Side-chain replacements in a minibinder against a bacterial metallo-beta-lactamase domain-containing protein

The target sequence is: MHEVYALKYAERDTTACQFFYREASHAPITLHYYVWLILGGPQPILVDTGFLDDDARERGIRNYVSPAAMVERAGVKPGEVPIALITHLHYDHWAGHSLFPGAEYWIQKDEVAFWTGPFGRSPAFRPSANPGALARLVTLNYANRVRIIEGDRQVVPGVRVHRVGGHTAGLQIVTVETQRGTVVLTSDASHFYRNVETRQPVQIITSLPEMLQAFETIHALAGAERLIVAGHDPEVAERFKPVDPGIIRIA

The starting binder, 89 residues long, is: RREPTPEELLEIIERAIEEAKRRGILPPDFDNSDKQAFQLKNSPTFSEVFEIFKDLFREAGFDDYSEDEASFAYQDAVRLYFFGLPVLL

A model of the two together, with the target as the first chain:
């Protein structure tokens, strides 16, 4: 049976109206930046790669610790991660790929298509991108380091990806079977628990119909234990077990 | 009730940003680059600039807008300033 960890590597402050769809309030909120680590199988599986200190500095993100350092503190050498599931290609999920040089990256076809198509460079979407990291995706693909997948897919027994889209064109979420039940790693299908629990989207939307459907998919995939892991919510540490600074045992 | 035009919103947010620079809330070289757009939207200064915008918005003839309505106008103005985008529904 697998074990799941959330690894916090950075944080920033923002306001409710910047994150919740059709929200007027300037009430402060804090985002945490996570990568997730799946253990207990024959090899570790990473979910997302974070970003590098250059992005943290340029974007004003505070308390940055390398995602690689966090993976290492969790007991895995970054160079020995064989599989990284990429939920989507925003900077905070893809730009740290170089920290995991041994990984095969699993990425949805629709996500790759969007960021190599005409709309990703538009002012509406470009601020969420690291164009250099997106350019390296092409080189990595020709080095046989990328697995481009379509739709729902089993990664290994007990670990699946599910294409939901919505937040981005090809966003995928991850389910992991554990002794406690099914863990759902929502990533940015639900930045905060408020998103999925009240069915209120984030402000950064590529497809509103798919965003709304993703909430229903998350609820359907969550078992009786309701092991839902929001993508950027500090409340993860309150709902699950902190075991070391920045390391939270989900299941 | 009269709605602000995109040109009026852009003028008001430009004035709010200049006043924010004068007050030291924003750096003197603040501009509409992608980097600065991310930094404004992701810091406490977003709300401080909103307070300046709200005053200027009222002075421009929109003093019959509620706090929430002014907040939505501000969000539209910020999008116009950095992205040149139409209002998203």
């Amino acid at each position: 049976m697998h074990e799941v960890y959330a690894l916090k590597y950075a944080e920033r402050d923002t306001t409710a109206c910047q994150f919740f769809y059709r929200e007027a309030s300037h009430a402060p909120i804090t985002l945490h930046y996570y990568v997730w680590l799946i253990l207990g199988g024959p090899q570790p599986i990473l979910v997302d790669t974070g970003f590098l200190d250059d992005d943290a500095r340029e974007r004003g993100i505070r308390n940055y610790v390398s995602p690689a350092a966090m993976v290492e503190r969790a007991g895995v050498k970054p160079g020995e991660v064989p599989i990284a599931l990429i939920t989507h290609l925003h900077y905070d999920h893809w730009a740290g790929h170089s920290l995991f040089p041994g990984a095969e990256y699993w990425i949805q076809k629709d996500e790759v298509a969007f960021w190599t198509g005409p709309f990703g460079r538009s002012p509406a979407f470009r601020p969420s991108a690291n164009p250099g990291a997106l350019a390296r995706l092409v080189t990595l693909n020709y080095a046989n380091r990328v697995r481009i997948i379509e739709g729902d897919r089993q990664v290994v027994p007990g670990v699946r990806v599910h294409r939901v889209g919505g937040h981005t064109a090809g966003l995928q979420i991850v389910t992991v079977e554990t002794q406690r039940g099914t863990v759902v790693l929502t990533s940015d299908a639900s930045h905060f628990y408020r998103n999925v629990e009240t069915r209120q989207p984030v402000q950064i939307i590529t497809s509103l119909p798919e965003m709304l459907q993703a909430f229903e998919t998350i609820h359907a995939l969550a078992g009786a234990e309701r092991l839902i892991v929001a993508g950027h919510d500090p409340e993860v540490a309150e709902r699950f077990k902190p075991v070391d600074p920045g390391i939270i045992r989900i299941a | 009730r009269r709605e602000p035009t995109p040109e009026e919103l852009l003028e008001i947010i430009e004035r709010a940003i200049e006043e924010a620079k004068r007050r030291g809330i924003l750096p003197p070289d603040f501009d509409n680059s992608d980097k600065q757009a991310f930094q404004l939207k992701n810091s406490p200064t977003f709300s401080e600039v909103f307070e300046i915008f709200k005053d200027l918005f009222r002075e421009a003839g929109f003093d019959d807008y509620s706090e929430d309505e002014a907040s939505f106008a501000y969000q539209d103005a910020v999008r116009l300033y950095f992205f040149g985008l139409p209002v998203l529904l």

The site on this metallo-beta-lactamase domain-containing protein has two main parts. Binder helix 2 and the loop after it meet an arginine-rich patch formed by target R12, R59, Y91 and R126. Binder helices 3 and 4 gather around a target loop carrying R22, E23, A24 and H26. Every structure and outcome here is computed, with no binding measured.

The first design carries F38W/Q75L/L85F, and predicted binding is stronger than at the start. In helix 2, W38 lays a larger ring against the same target residues, R12, R59 and Y91. In helix 4, L75 trades hydrogen bonds to target Q203 and the E23 backbone for nonpolar contact with C17, while the loop residue F85 only grazes target A124. Binder N42 and S43 also gain hydrogen bonds to the backbones of target R59 and D13, respectively. No single replacement can be credited, and all three pass into the running best.

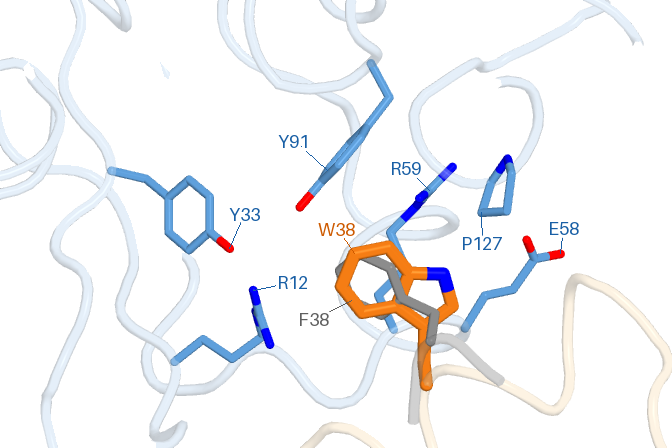
F38W beside target R12, R59 and Y91, with the old side chain gray, the new one orange and target residues blue. Only one of the repeated predictions is pictured each time, with dashes for its possible hydrogen bonds; the description keeps to bonds found in a majority of the models.

With N42D/F82Y, the modelled interface deteriorates sharply, leaving no reliable placement for the binder. Its loop residue N42 normally hydrogen-bonds to target R12 and the R59 backbone, whereas F82 in helix 4 hardly reaches target P123. Aspartate might seem suited to arginines, but it lacks asparagine's side-chain hydrogen-bond donor, which may matter more here than charge.

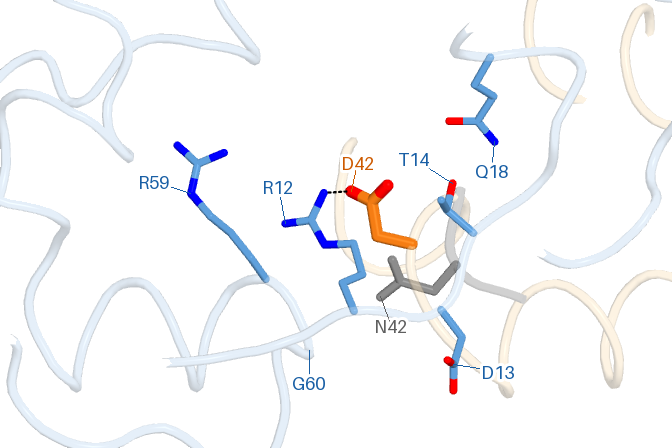
N42D among target R12, D13, R59 and G60.

F46L/S47E has a strongly negative predicted effect. Both positions lie in helix 3, where F46 covers target C17, Q18 and H26, and S47 hydrogen-bonds to that histidine. The variant has no dependable pose to inspect, but leucine offers less flat surface, and glutamate is probably too long for the serine's place.

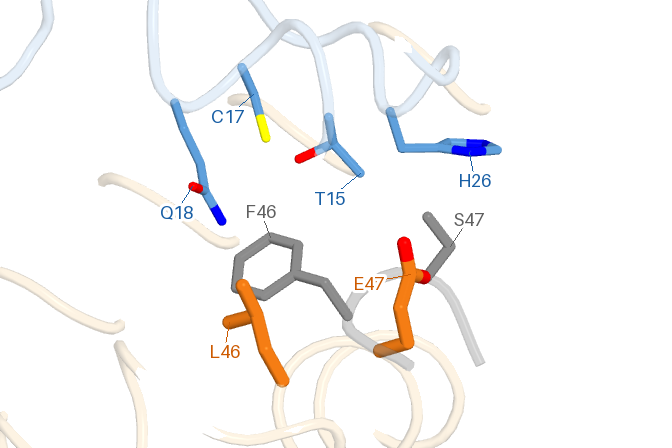
F46L and S47E near target T15, C17, Q18 and H26.

For N42G/Y74L, predicted affinity decreases steeply, and the binder's position becomes uncertain. Glycine removes the amide that links target R12 and R59 and may loosen the binder loop. Leucine in helix 4 takes an aromatic ring away from target H26. Both halves of the site are disturbed, so either loss could be responsible.

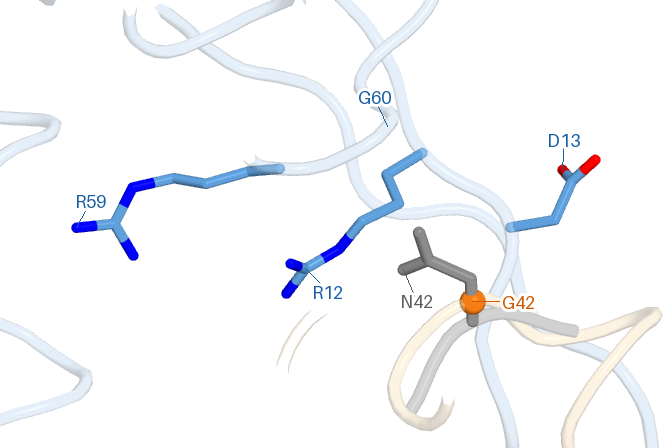
N42G with target R12, D13, R59 and G60.

Next comes W38F/K41F/L75Q, for which predicted binding is weaker. F38 keeps target R59 and Y91 but loses R12, and position 41 in helix 2 still bonds to target Q18 through its backbone. Q75 leaves target C17 and recovers its bonds to E23 and Q203. Other hydrogen bonds appear too, but those from binder N42 and S43 to target R59 and D13 vanish. This mirrors the first design, suggesting that W38, L75 or both help seat the binder loop.

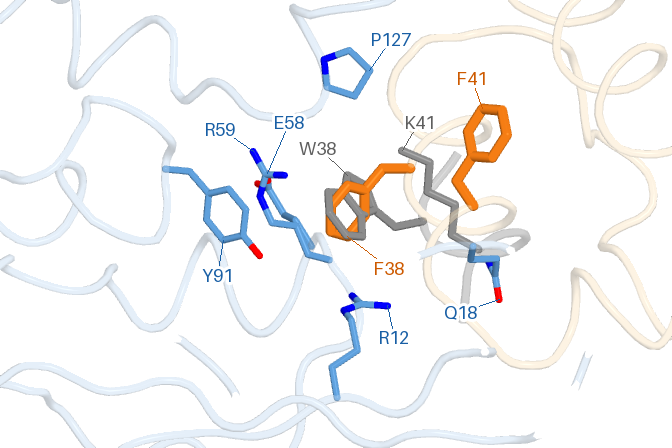
W38F and K41F alongside target R12, Q18, R59 and Y91.

Under S43E/F72P, the modelled interface deteriorates so far that no trustworthy arrangement remains. In the running best, the loop residue S43 pairs backbone to backbone with target D13, and F72 lies across target R22, E23 and A24. Proline removes that ring and probably distorts helix 4, while glutamate would bring a negative charge near target D13.

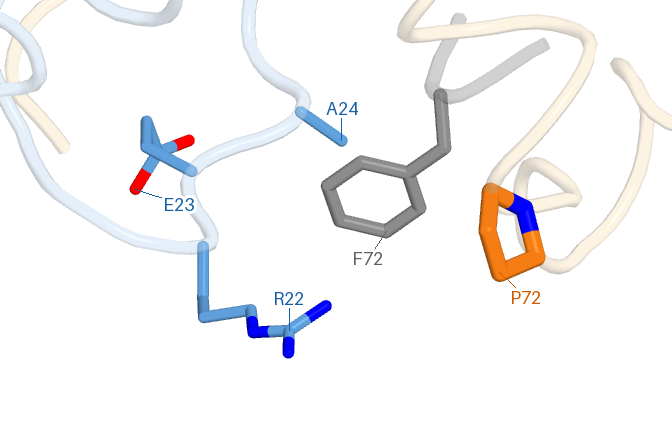
F72P, overlaid on the running best's pose, by target R22, E23 and A24.

W38D/F46H makes predicted binding much weaker, with no convincing complex. Aspartate could complement target R12 and R59 in charge, but cannot reproduce tryptophan's broad contact with them and Y91. Histidine offers a smaller, more polar ring to target C17, Q18 and H26. Lost nonpolar surface is a plausible cause at either position.

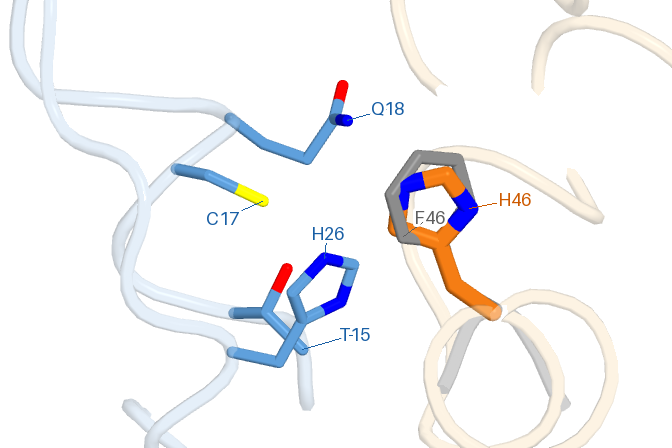
F46H next to target T15, C17, Q18 and H26.

The predicted effect of S43T/F50N/F85P is strongly negative, and the binding geometry is unresolved. Threonine adds a branch close to the backbone that pairs with target D13. Asparagine replaces a helix 3 ring resting on target H26, and proline constrains a binder loop that only brushes target A124. The lost ring is a reasonable suspect, though the three effects cannot be separated.

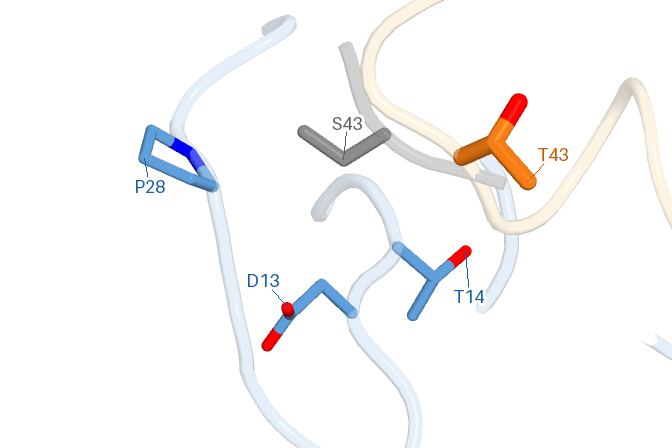
S43T, superimposed on the running best's pose, with target D13, T14 and P28.

With S47T/F50R, predicted affinity decreases greatly. Both original helix 3 residues touch target H26. Threonine keeps the hydroxyl but adds a methyl group that may crowd the histidine, while arginine puts a flexible, charged chain where a ring was. These remain inferences, since the variant cannot be placed reliably.

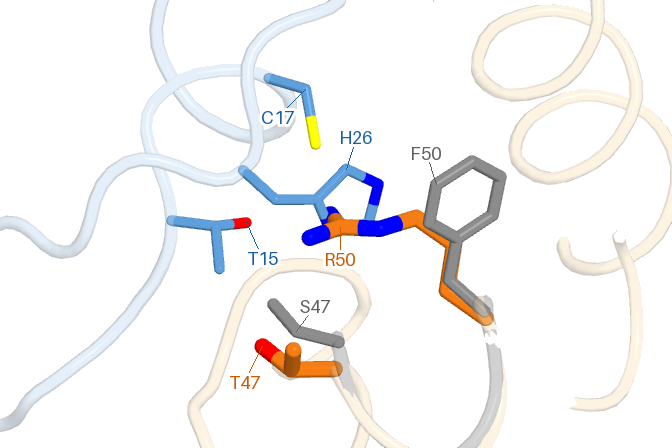
S47T and F50R, laid onto the running best's pose, near target T15, C17 and H26.

Q36G/Y74F improves the modelled interface greatly and becomes the running best. F74 sheds the tyrosine hydroxyl and keeps its ring against target H26, which may avoid the cost of burying a polar group. Position 36 in helix 2 has no steady target contact before or after, although nearby binder W38 gains a hydrogen bond to the backbone of target P127. These modest changes do not fully explain so large a gain or show which replacement supplies it.

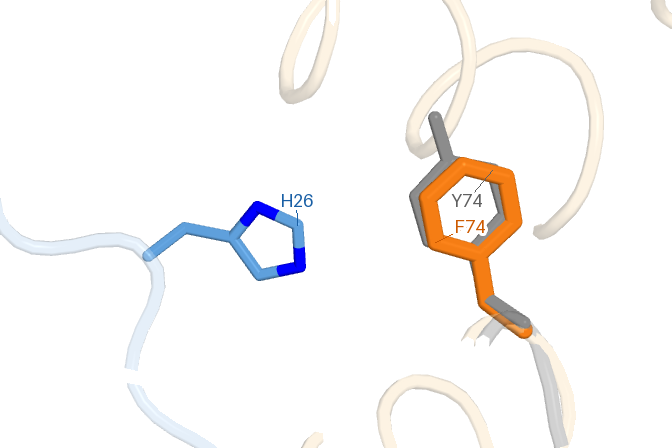
Y74F beside target H26.

For D34Y/W38F, predicted binding is essentially unchanged, and the running best stays. In helix 2, Y34 exchanges a salt bridge with target R126 for a hydrogen bond, still lying against R126 and P127. F38 loses target R12, Y91 and the bond to P127, and now rests on E58, R59 and P127. Binder A37 also meets target P127, while binder K41 approaches the like-charged target R12. Gains and losses may be cancelling.

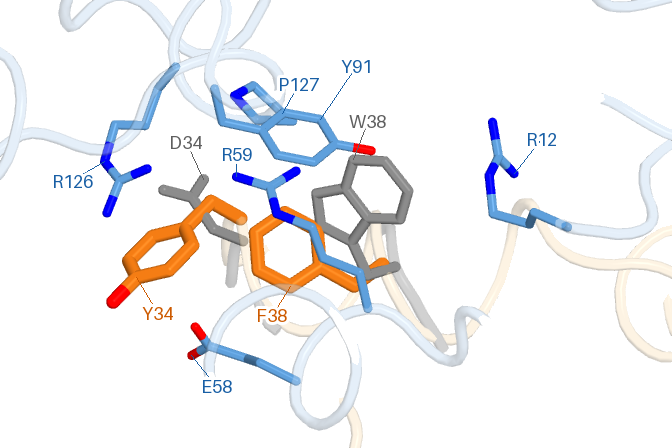
D34Y and W38F among target R12, R59, Y91, R126 and P127.

F50D/D68F/L75I gives far weaker predicted binding and no well-defined pose. Aspartate takes the ring away from target H26, making this the third design to lose F50 and fare badly. In helix 4, F68 would add bulk beside target A24, and I75 would reshape the contact with target C17, so either may contribute as well.

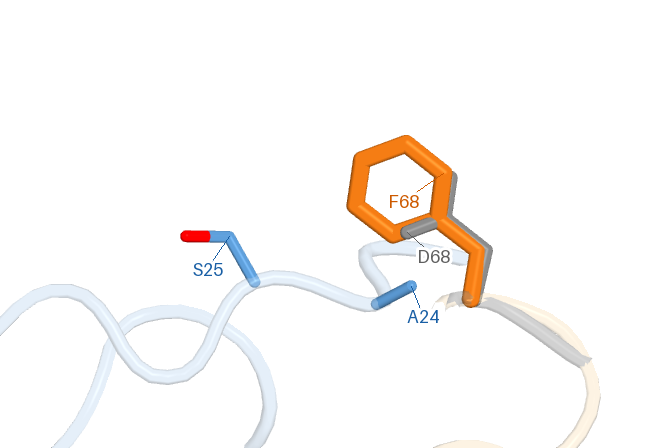
D68F, overlaid on the running best's pose, next to target A24 and S25.

With N42T/F72W, predicted affinity decreases. The shorter T42 loses both hydrogen bonds to target R12 and R59 and merely skims R59. W72 gains a bond to the backbone of target R22, but its packing narrows to A24. The backbone bond from binder S43 to target D13 also goes, as does the contact between binder L75 and target C17, suggesting that the disturbance spreads beyond the replaced residues.

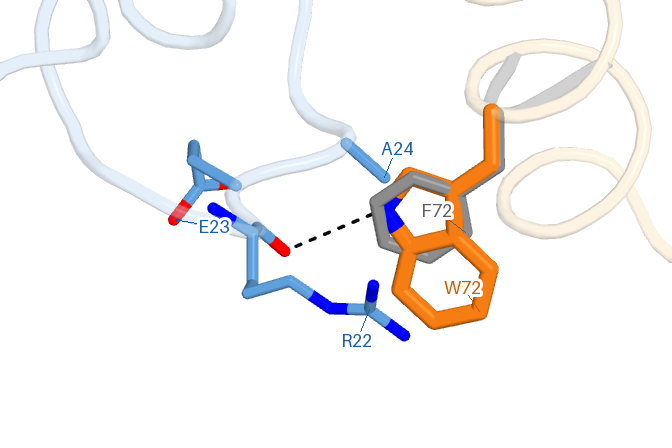
F72W with target R22, E23 and A24.

The predicted effect of D34F/S43Y is positive, and both replacements join the running best. F34 gives up the salt bridge but stays against target R126 and P127 and also reaches R59. Y43 preserves the backbone bond to target D13 and the contacts with D13 and T14, while extending to P28. Broader packing seems to outweigh the lost charge pair, though neither ring is tested alone.

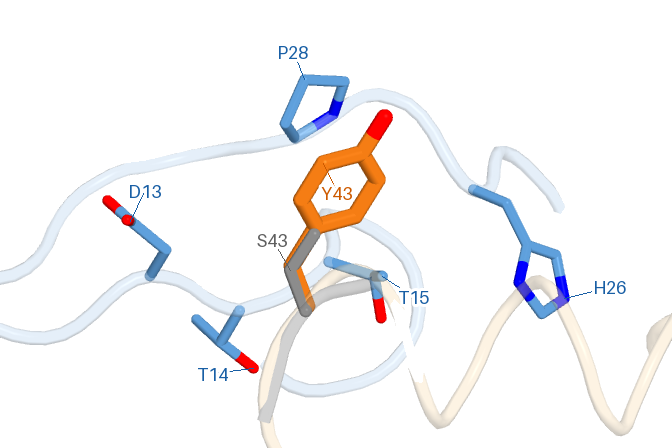
S43Y alongside target D13, T14 and P28.

On W38Y/L75W, the modelled interface deteriorates severely. Y38 hydrogen-bonds to target R59 but loses R12, Y91 and the backbone bond to P127. W75 adds a bond to the backbone of target C17 and contact with Q18, and binder K35 forms a salt bridge with target E58. However, binder F34 and N42 lose their packing against target R59 and R12, respectively, and binder K41 loses its bond to target T14. The new contacts apparently come at the expense of how helix 2 and its loop sit.

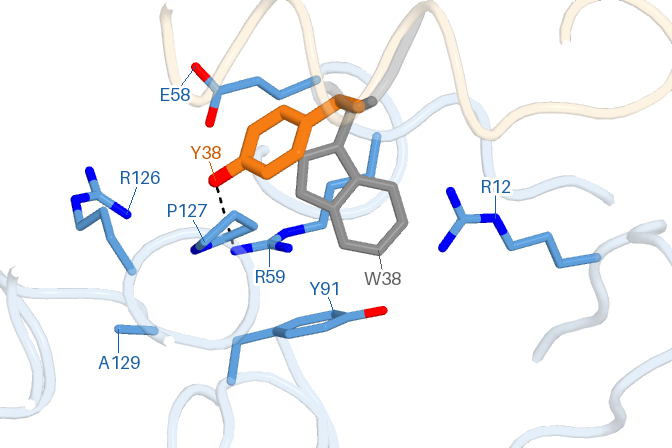
W38Y among target R12, E58, R59, Y91 and P127.

The best design overall carries D34F/Q36G/F38W/S43Y/Y74F/Q75L/L85F. Its interface is confidently modelled, and its predicted binding is far stronger than that of the start.

Its sequence is: RREPTPEELLEIIERAIEEAKRRGILPPDFDNSFKGAWQLKNYPTFSEVFEIFKDLFREAGFDDYSEDEASFAFLDAVRLYFFGFPVLL

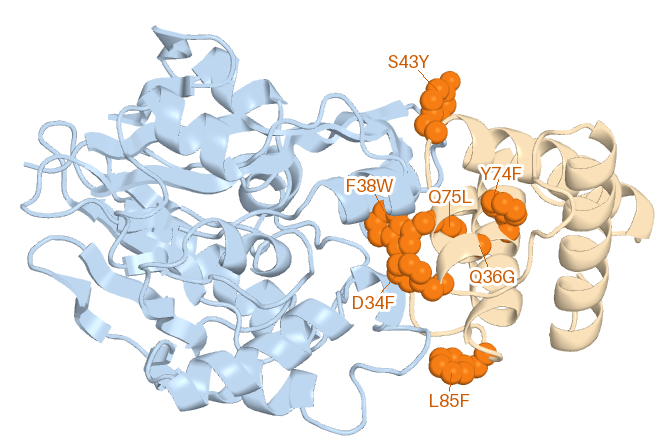
The whole final complex, with the target pale blue, the binder pale orange and side chains that differ from the start as orange spheres.

At the target's arginine-rich patch, the predictions favor aromatic surface and well-placed hydrogen bonds over simple charge matching. Binder F34 and W38 spread across the arginines and target P127, with tryptophan also bonding to the backbone, although phenylalanine at 38 is tolerated alongside Y34. The following binder loop does best with asparagine at 42, linking target R12 and R59, and tyrosine at 43, which keeps the backbone pairing with target D13 while reaching P28.

Around target H26, the predictions favor phenylalanines at binder positions 46, 50 and 74, with small hydrogen-bonding serines at 47 and at 71, which was never varied. Binder F72 covers target R22 to A24, and leucine at 75 suits target C17. Because the replacements come in groups, each preference is provisional. With that caution, the predictions argue against trading the rings around target H26 for smaller or polar side chains, enlarging binder S47, replacing binder N42, putting proline into helix 4, or swapping a packed aromatic for an acid simply because arginines are nearby.